# Tuning a minibinder against RecA

The starting design is a 92-residue minibinder built from beta strands. Its target is RecA from Actinomycetota, a protein central to bacterial DNA recombination and repair.

Target sequence: MGSRITNLAELAGSGLLSGAAALQRTMPLLAAFDELLPQAAVQRGSVVECDGAAAVSLALALAAGPSQAGAWVGVAGLAEVSVAAAVELGLAPERLVMVAEPAQRFDDAQWADVLAAMIDGFDVLLLGPGVHGVRAGTARRLSARLQQRGAVMFTVAGVGGAPGPFGADLRFVATDTAWQGLGEGHGVARGRRVSVQLDGRRVPRARRAELWLPTADGAVEAVSSTVAPLPAPLPAPLSVPLSATG

Starting binder: MRYNIYRYESDDIYVQVFAEADEDGEGVAILGVVVEDTSGDPDTYLFADAEVDEDDIIQVDIYRVSKKDDDDEKLALTLKFKLNEDNELEQI

Predicted complex (target, then binder):
Amino acid sequence: MGSRITNLAELAGSGLLSGAAALQRTMPLLAAFDELLPQAAVQRGSVVECDGAAAVSLALALAAGPSQAGAWVGVAGLAEVSVAAAVELGLAPERLVMVAEPAQRFDDAQWADVLAAMIDGFDVLLLGPGVHGVRAGTARRLSARLQQRGAVMFTVAGVGGAPGPFGADLRFVATDTAWQGLGEGHGVARGRRVSVQLDGRRVPRARRAELWLPTADGAVEAVSSTVAPLPAPLPAPLSVPLSATG
Amino acid sequence: MRYNIYRYESDDIYVQVFAEADEDGEGVAILGVVVEDTSGDPDTYLFADAEVDEDDIIQVDIYRVSKKDDDDEKLALTLKFKLNEDNELEQI
């Protein structure tokens, strides 16, 4: 009855491979991304570009799903990002590594070496705009390595809008639409509502969704047809489950 | 479910392409490409380069790349798909 499964699929299905099964072809994103990508999933080996006013927050939010699912995240070239900011958007600090950059920043040869090491060491790469200085031939070779390793690259677009040498299988563009909770005089904390557009080499017709990035409570959620986030059910005792998201 | 899976299989290369046709049947997006090297060649690996053009034609190019010299690559396979009148992906 299991003879329709390949030997590799049988090994993966038997539970012998923990958490990082080589046959897993996607990484889970936060459920907030379901309207943009089916099942809120990104293909391993993808190059993903983030652009727009909220590009860094968007890149962190995209990495949060894989991080919560056990992925190791390496960050390079985003000096403005702190561990605290990453944790606020849902990244697991115990699987997060910030790669130190020299004061003069990486030059193009240094970027190539750093990226090669990061692809070998991490499941997810979060990369600042400097990465786009890598020469096109080098970027192609690194992209092939990314696919071989099954890692995912999230880049922040450079100023000026020219595509980087890695291209963008997927491109997420974030705009800052509004902070909500102001103007009514009632809000203590504000949520940031952001319009997100998805396009790219694999998605030629743009898709749009609106996200809380984040809600007033710090969550990344879809702004779908739901009226407002309902308050969480109150647990009578404070024995709160540790796994709040899948 | 509105997405299609196309499977290509030869002695050397196995490919699955996952694509979604939008609700009006006018557009297509690539959701994923799975490539498996079935050649048994220990000195090479495969790289997939996939995109959709402005005419909604999916093109998947598979390159065989030398492990010893990443500049040494050869185009091993090109697959092209288009939506047919039944809103199904059809190889062209």

Every structure and binding change here is a computed prediction, with no measurement to confirm it.

The binder's fourth strand does much of the touching. At one end, Y45 and F47 lie against the target helix spanning R140 to Q148. At the other, V52 pairs its backbone with that of R201, in an arginine-rich target loop. Around them, binder carboxylates form salt bridges with target R140, R141, R201, R205 and R207. Each mutant is made from, and compared with, the best design so far: the current lead.

1. E51L replaces a fourth-strand glutamate that rests against target R201 and forms a salt bridge with it. In terms of predicted binding, it is an improvement, and it becomes the current lead. The pose shifts, and leucine keeps the contact without the charge pair. It may suit the hydrocarbon stem of arginine while costing less to pull out of water.

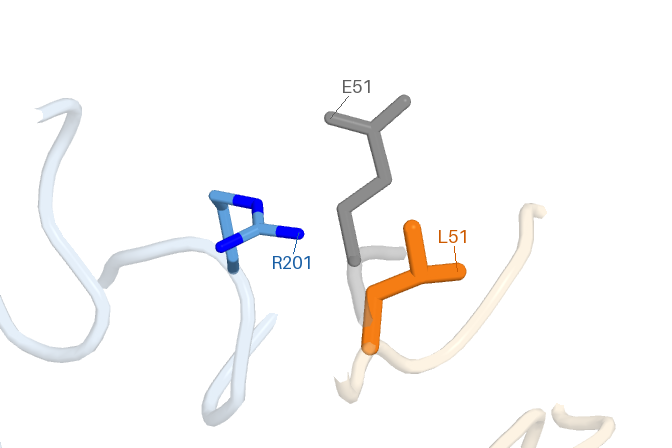
E51L beside target R201, with the old side chain gray, the new one orange and the target residue blue. Only one of the repeated predictions is pictured each time, with dashes for its possible hydrogen bonds; the text counts only contacts that most of the models share.

2. Here F47A is examined, removing a ring that contacts target R140, S143, A144 and Q147. Modelled binding is diminished, so F47 stays. Alanine reaches only A144, suggesting that the ring's broad coverage of the helix matters.

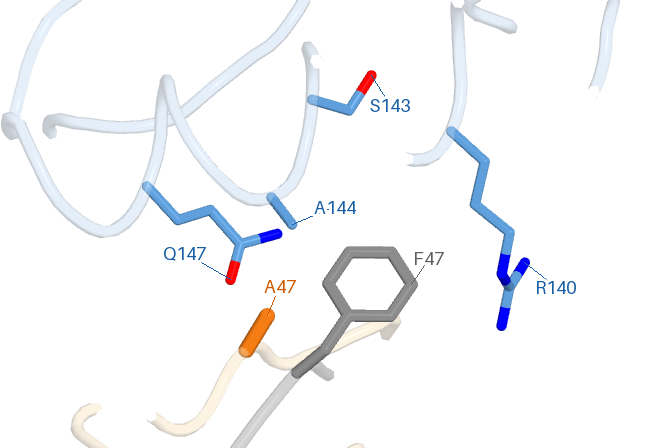
F47A with target R140, S143, A144 and Q147.

3. G27E, Y45F and E73D come together. Loop residue G27 grazes target R205, Y45 lies against target A144 and Q148, and sixth-strand E73 pairs with target R140. The mutant shows essentially unchanged predicted binding and is set aside. E27 now leans on R205, F45 adds target R145, and D73 keeps the salt bridge. Binder D71 loses its bridge to target R141, perhaps offsetting the gains.

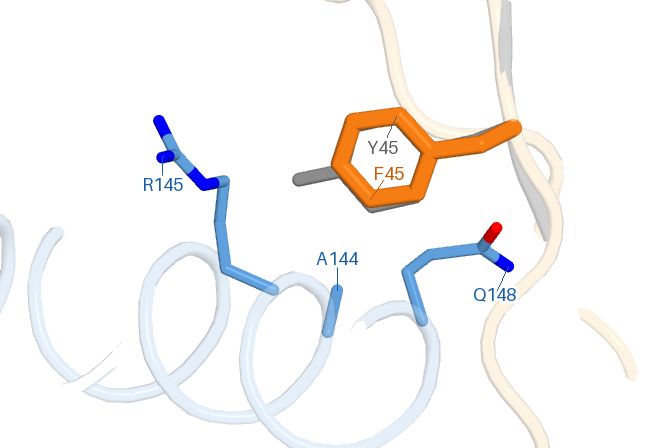
Y45F with target A144, R145 and Q148, the old binder overlaid on the new pose.

4. Y63R changes a fifth-strand tyrosine that just brushes target R140. This form is expected to grip less tightly and is dropped. The new arginine sits close to R140, so repulsion between positive charges is the likely cause.

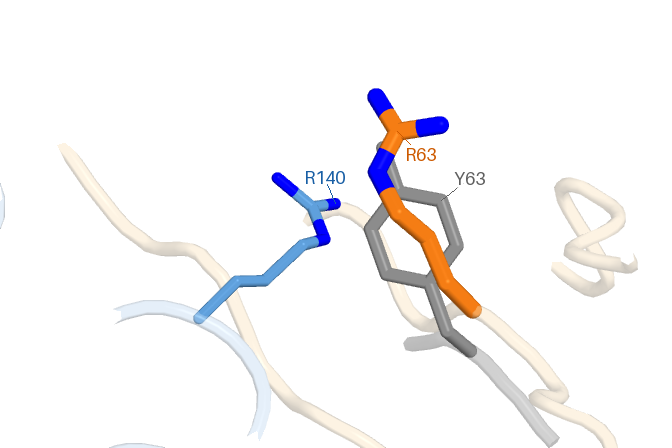
Y63R beside target R140.

5. A29G removes a third-strand methyl group nestled against target V203. Bottom line: poorer predicted binding, and A29 stays. Glycine only skims target R202 and R207. Losing the small hydrophobic contact probably hurts, and glycine may also loosen the strand.

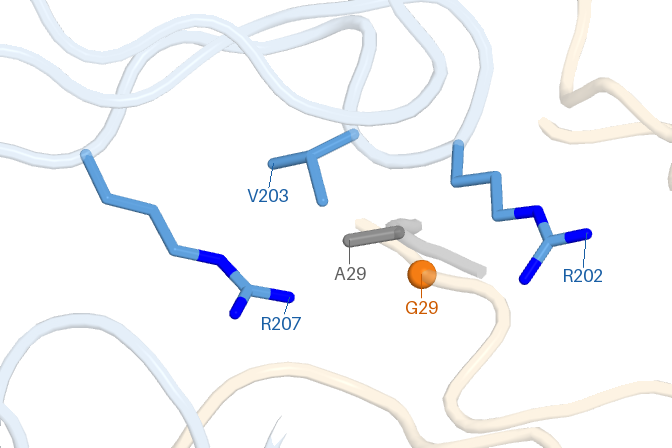
A29G with target R202, V203 and R207.

6. L51D puts a short acid in place of the leucine touching target R201. Its predicted affinity trails that of the current lead, which keeps leucine. Aspartate still meets R201 but forms no salt bridge. Both acids have now fared worse than leucine, suggesting that negative charge suits this spot poorly despite the neighboring arginine.

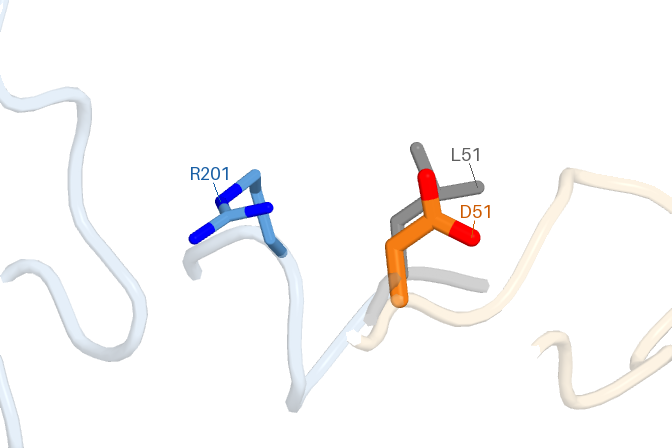
L51D beside target R201.

7. F47V swaps the ring spanning target R140, S143, A144 and Q147 for a small branched side chain. For modelled binding, it is a step backward and is not kept. Like alanine, valine reaches only A144, and a new salt bridge from binder D22 to target R207 does not compensate. The position seems to need reach more than hydrophobicity alone.

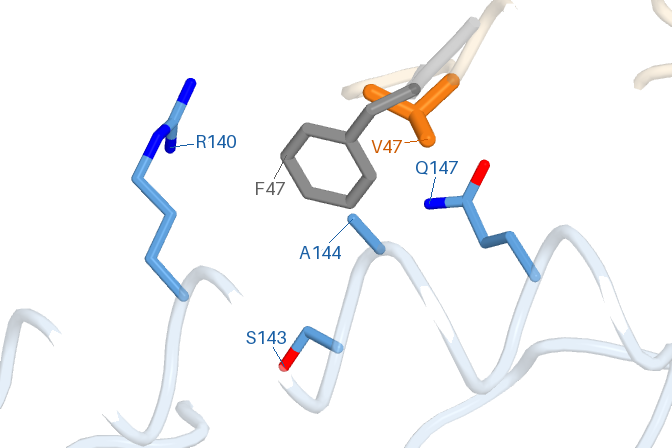
F47V with target R140, S143, A144 and Q147.

8. Next is Y45E, at the tyrosine lying against target A144 and Q148. Predicted binding is enhanced, making this the current lead. Glutamate keeps both contacts and adds a hydrogen bond to the backbone of target R145. As the pose shifts, binder V65 meets target R141 and A144, and binder D70 bridges to target R135, though D70 and D71 give up contacts with R141. Phenylalanine brought no net gain in mutant 3, so the benefit plausibly comes from a polar, acidic group beside a basic helix.

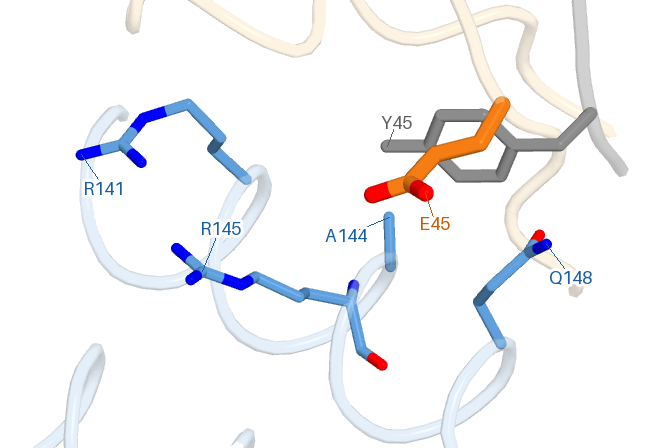
Y45E with target R141, A144, R145 and Q148.

9. D12K, F47Y and L51T alter, respectively, a loop residue with no lasting target contact, the ring on the target helix, and the leucine beside target R201. The mutant shows improved computed binding, and all three carry forward. K12 stays clear of the target, while Y47 and T51 keep their predecessors' partners. Elsewhere, binder V28 engages target P204 and R205, and binder I30 trades a backbone bond to target R202 for contact with target L37. Binder E20 and A29 lose their holds on target R207 and V203. The rearrangement may help, but no single substitution can take the credit.

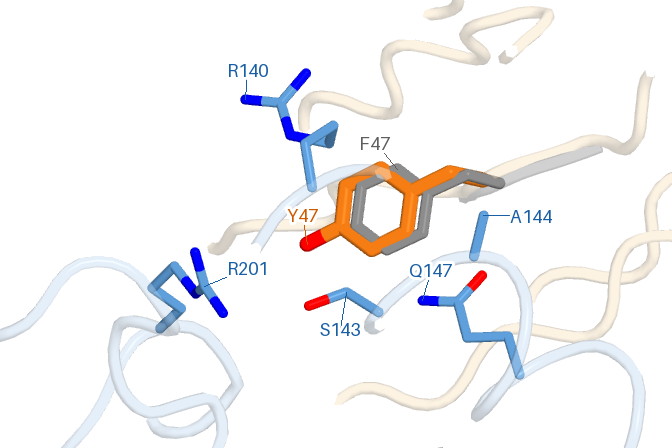
F47Y with target R140, S143, A144, Q147 and R201.

10. L46V shortens a fourth-strand residue that only grazes target A144 and Q147. This form is predicted to grip about as tightly, and the current lead stands. Valine still brushes A144, and some contacts elsewhere come and go. This side chain probably contributes little to the interface.

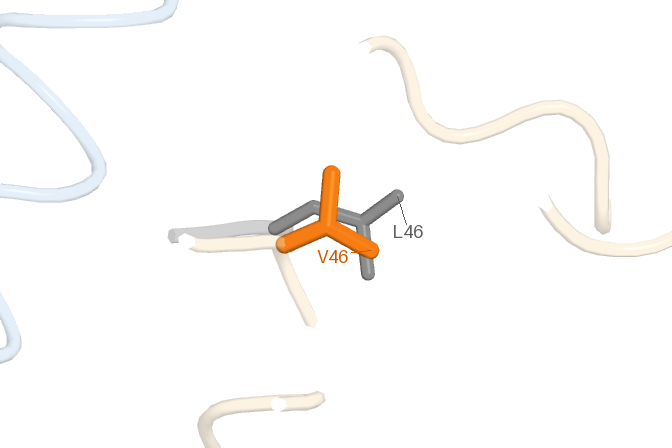
L46V, with no target residue near enough to draw.

11. S10G, A48K and A50L are combined. Loop residue S10 has no consistent partner, while the backbones of fourth-strand A48 and A50 hydrogen-bond to target Q147 and R202, respectively, with A50 also pressed against R202. Bottom line: far poorer predicted binding, and none is kept. The binder cannot be placed reliably, so its new contacts are unknown. Bulky side chains may crowd a closely fitted strand, though an effect of S10G cannot be excluded.

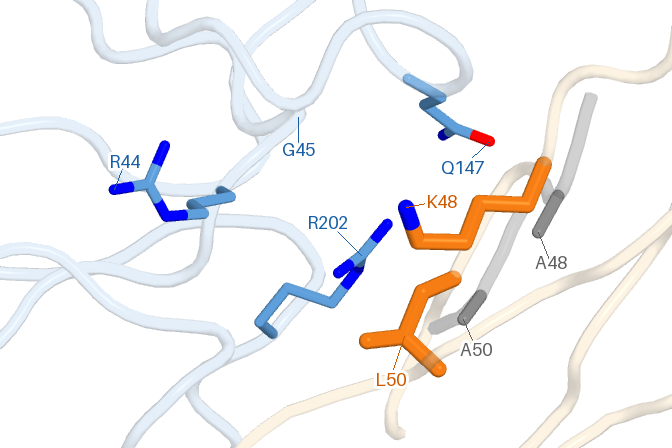
A48K and A50L overlaid on the earlier pose, with target R44, G45, Q147 and R202.

12. T51E, D56Y and D70R change three interface residues. T51 touches target R201, and fifth-strand D56 pairs with target R205. Loop residue D70 bridges target R135 and R141, sits against G137 and hydrogen-bonds to T138. The predicted affinity falls far short of the current lead's, so the mutant is dropped. E51 still touches R201, Y56 meets target P204 and hydrogen-bonds to R205, and R70 merely rests against R141. Lost salt bridges and a positive charge among arginines are likely culprits, but the effects cannot be separated.

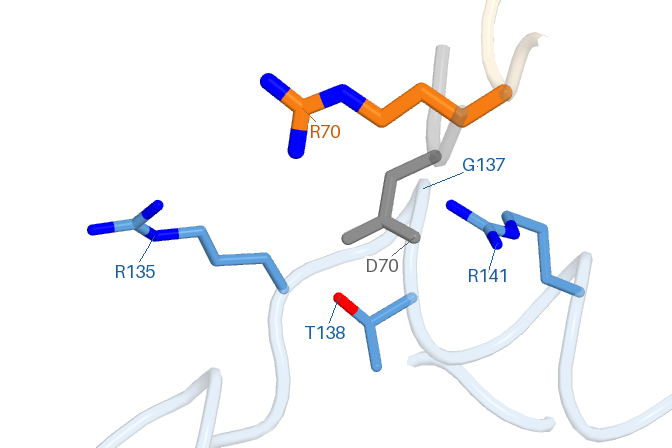
D70R with target R135, G137, T138 and R141.

13. R7E, F18Y and A48S span three strands. R7 brushes target L17, F18 lies against target A22, and the A48 backbone bonds to target Q147. In terms of predicted binding, the set is a step backward and is discarded. E7 skims target G2 and S18, while Y18 and S48 add hydrogen bonds to the target's S18 backbone and Q147. However, the pose shifts, and binder D22 lets go of target R207, as does V28 of P204 and R205. Those losses may outweigh the gains.

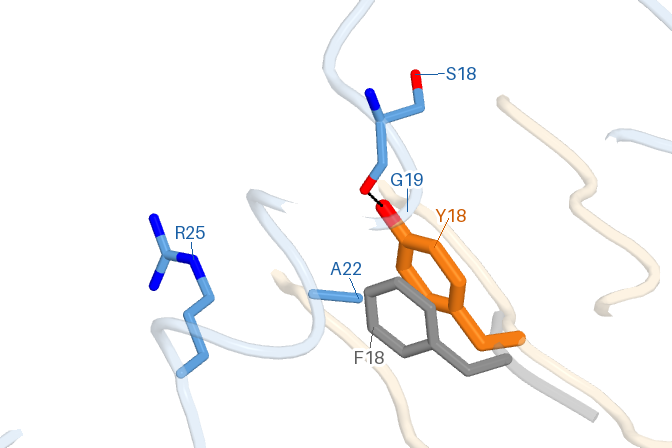
F18Y with target S18, G19, A22 and R25.

14. Here E9M is examined, at a first-strand position with no persistent target contact. Computed binding is diminished, and E9 stays. Methionine only grazes target T6, which does not explain the result. The effect may be indirect, since the pose shifts and binder D22 and V28 lose the same contacts as in mutant 13.

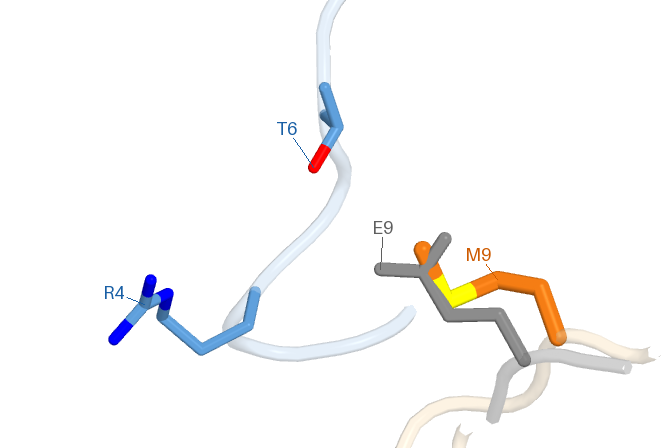
E9M with target R4 and T6.

15. E54Q, D70E and E90D are all conservative substitutions. The backbone of loop residue E54 bonds to target R205, D70 holds the target patch from R135 to R141, and seventh-strand E90 has no regular partner. The mutant shows greatly reduced predicted binding and is not kept. All three positions retain their contact patterns, leaving no local explanation. The pose shifts and those D22 and V28 contacts vanish again, which may contribute.

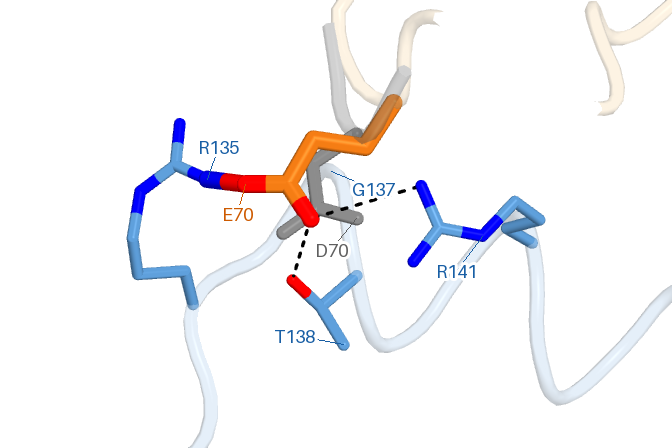
D70E with target R135, G137, T138 and R141.

The best design overall is mutant 9, which differs from the start by D12K, Y45E, F47Y and E51T. It is predicted to bind far better than the starting design, and its interface is modelled with confidence.

Final binder: MRYNIYRYESDKIYVQVFAEADEDGEGVAILGVVVEDTSGDPDTELYADATVDEDDIIQVDIYRVSKKDDDDEKLALTLKFKLNEDNELEQI

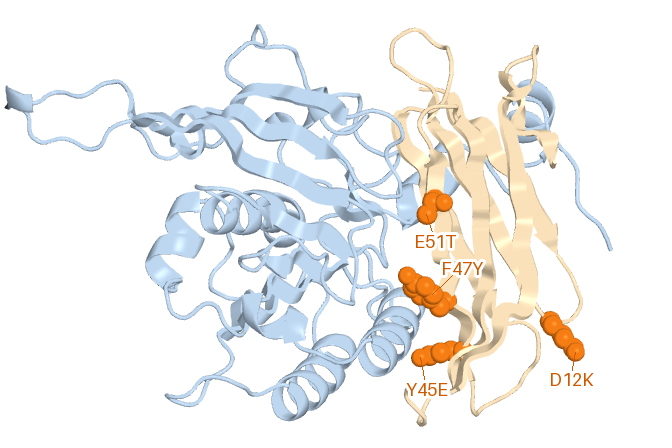
The final complex, with the target pale blue, the binder pale orange and the side chains changed from the start as orange spheres.

So what does this target want from a binder? The predictions favor a fourth strand that fits closely against both the target's R140 helix and its R201 loop, with backbone hydrogen bonds from binder A48, A50 and V52. Along that strand they prefer glutamate at 45, an aromatic ring at 47 and an uncharged residue, such as leucine or threonine, at 51. Keeping 48 and 50 small looks safest.

Around this core, the predictions favor acids facing the target's arginines, at binder positions 22, 56, 70, 71 and 73, along with V28 against target P204 and R205. They argue against a small side chain at 47, glycine at 29, arginine at 63 and an acid at 51. Aspartates 56 and 70 appear worth preserving, though that evidence comes from combined substitutions. Even mild or peripheral changes deserve caution, because they can shift the whole modelled pose.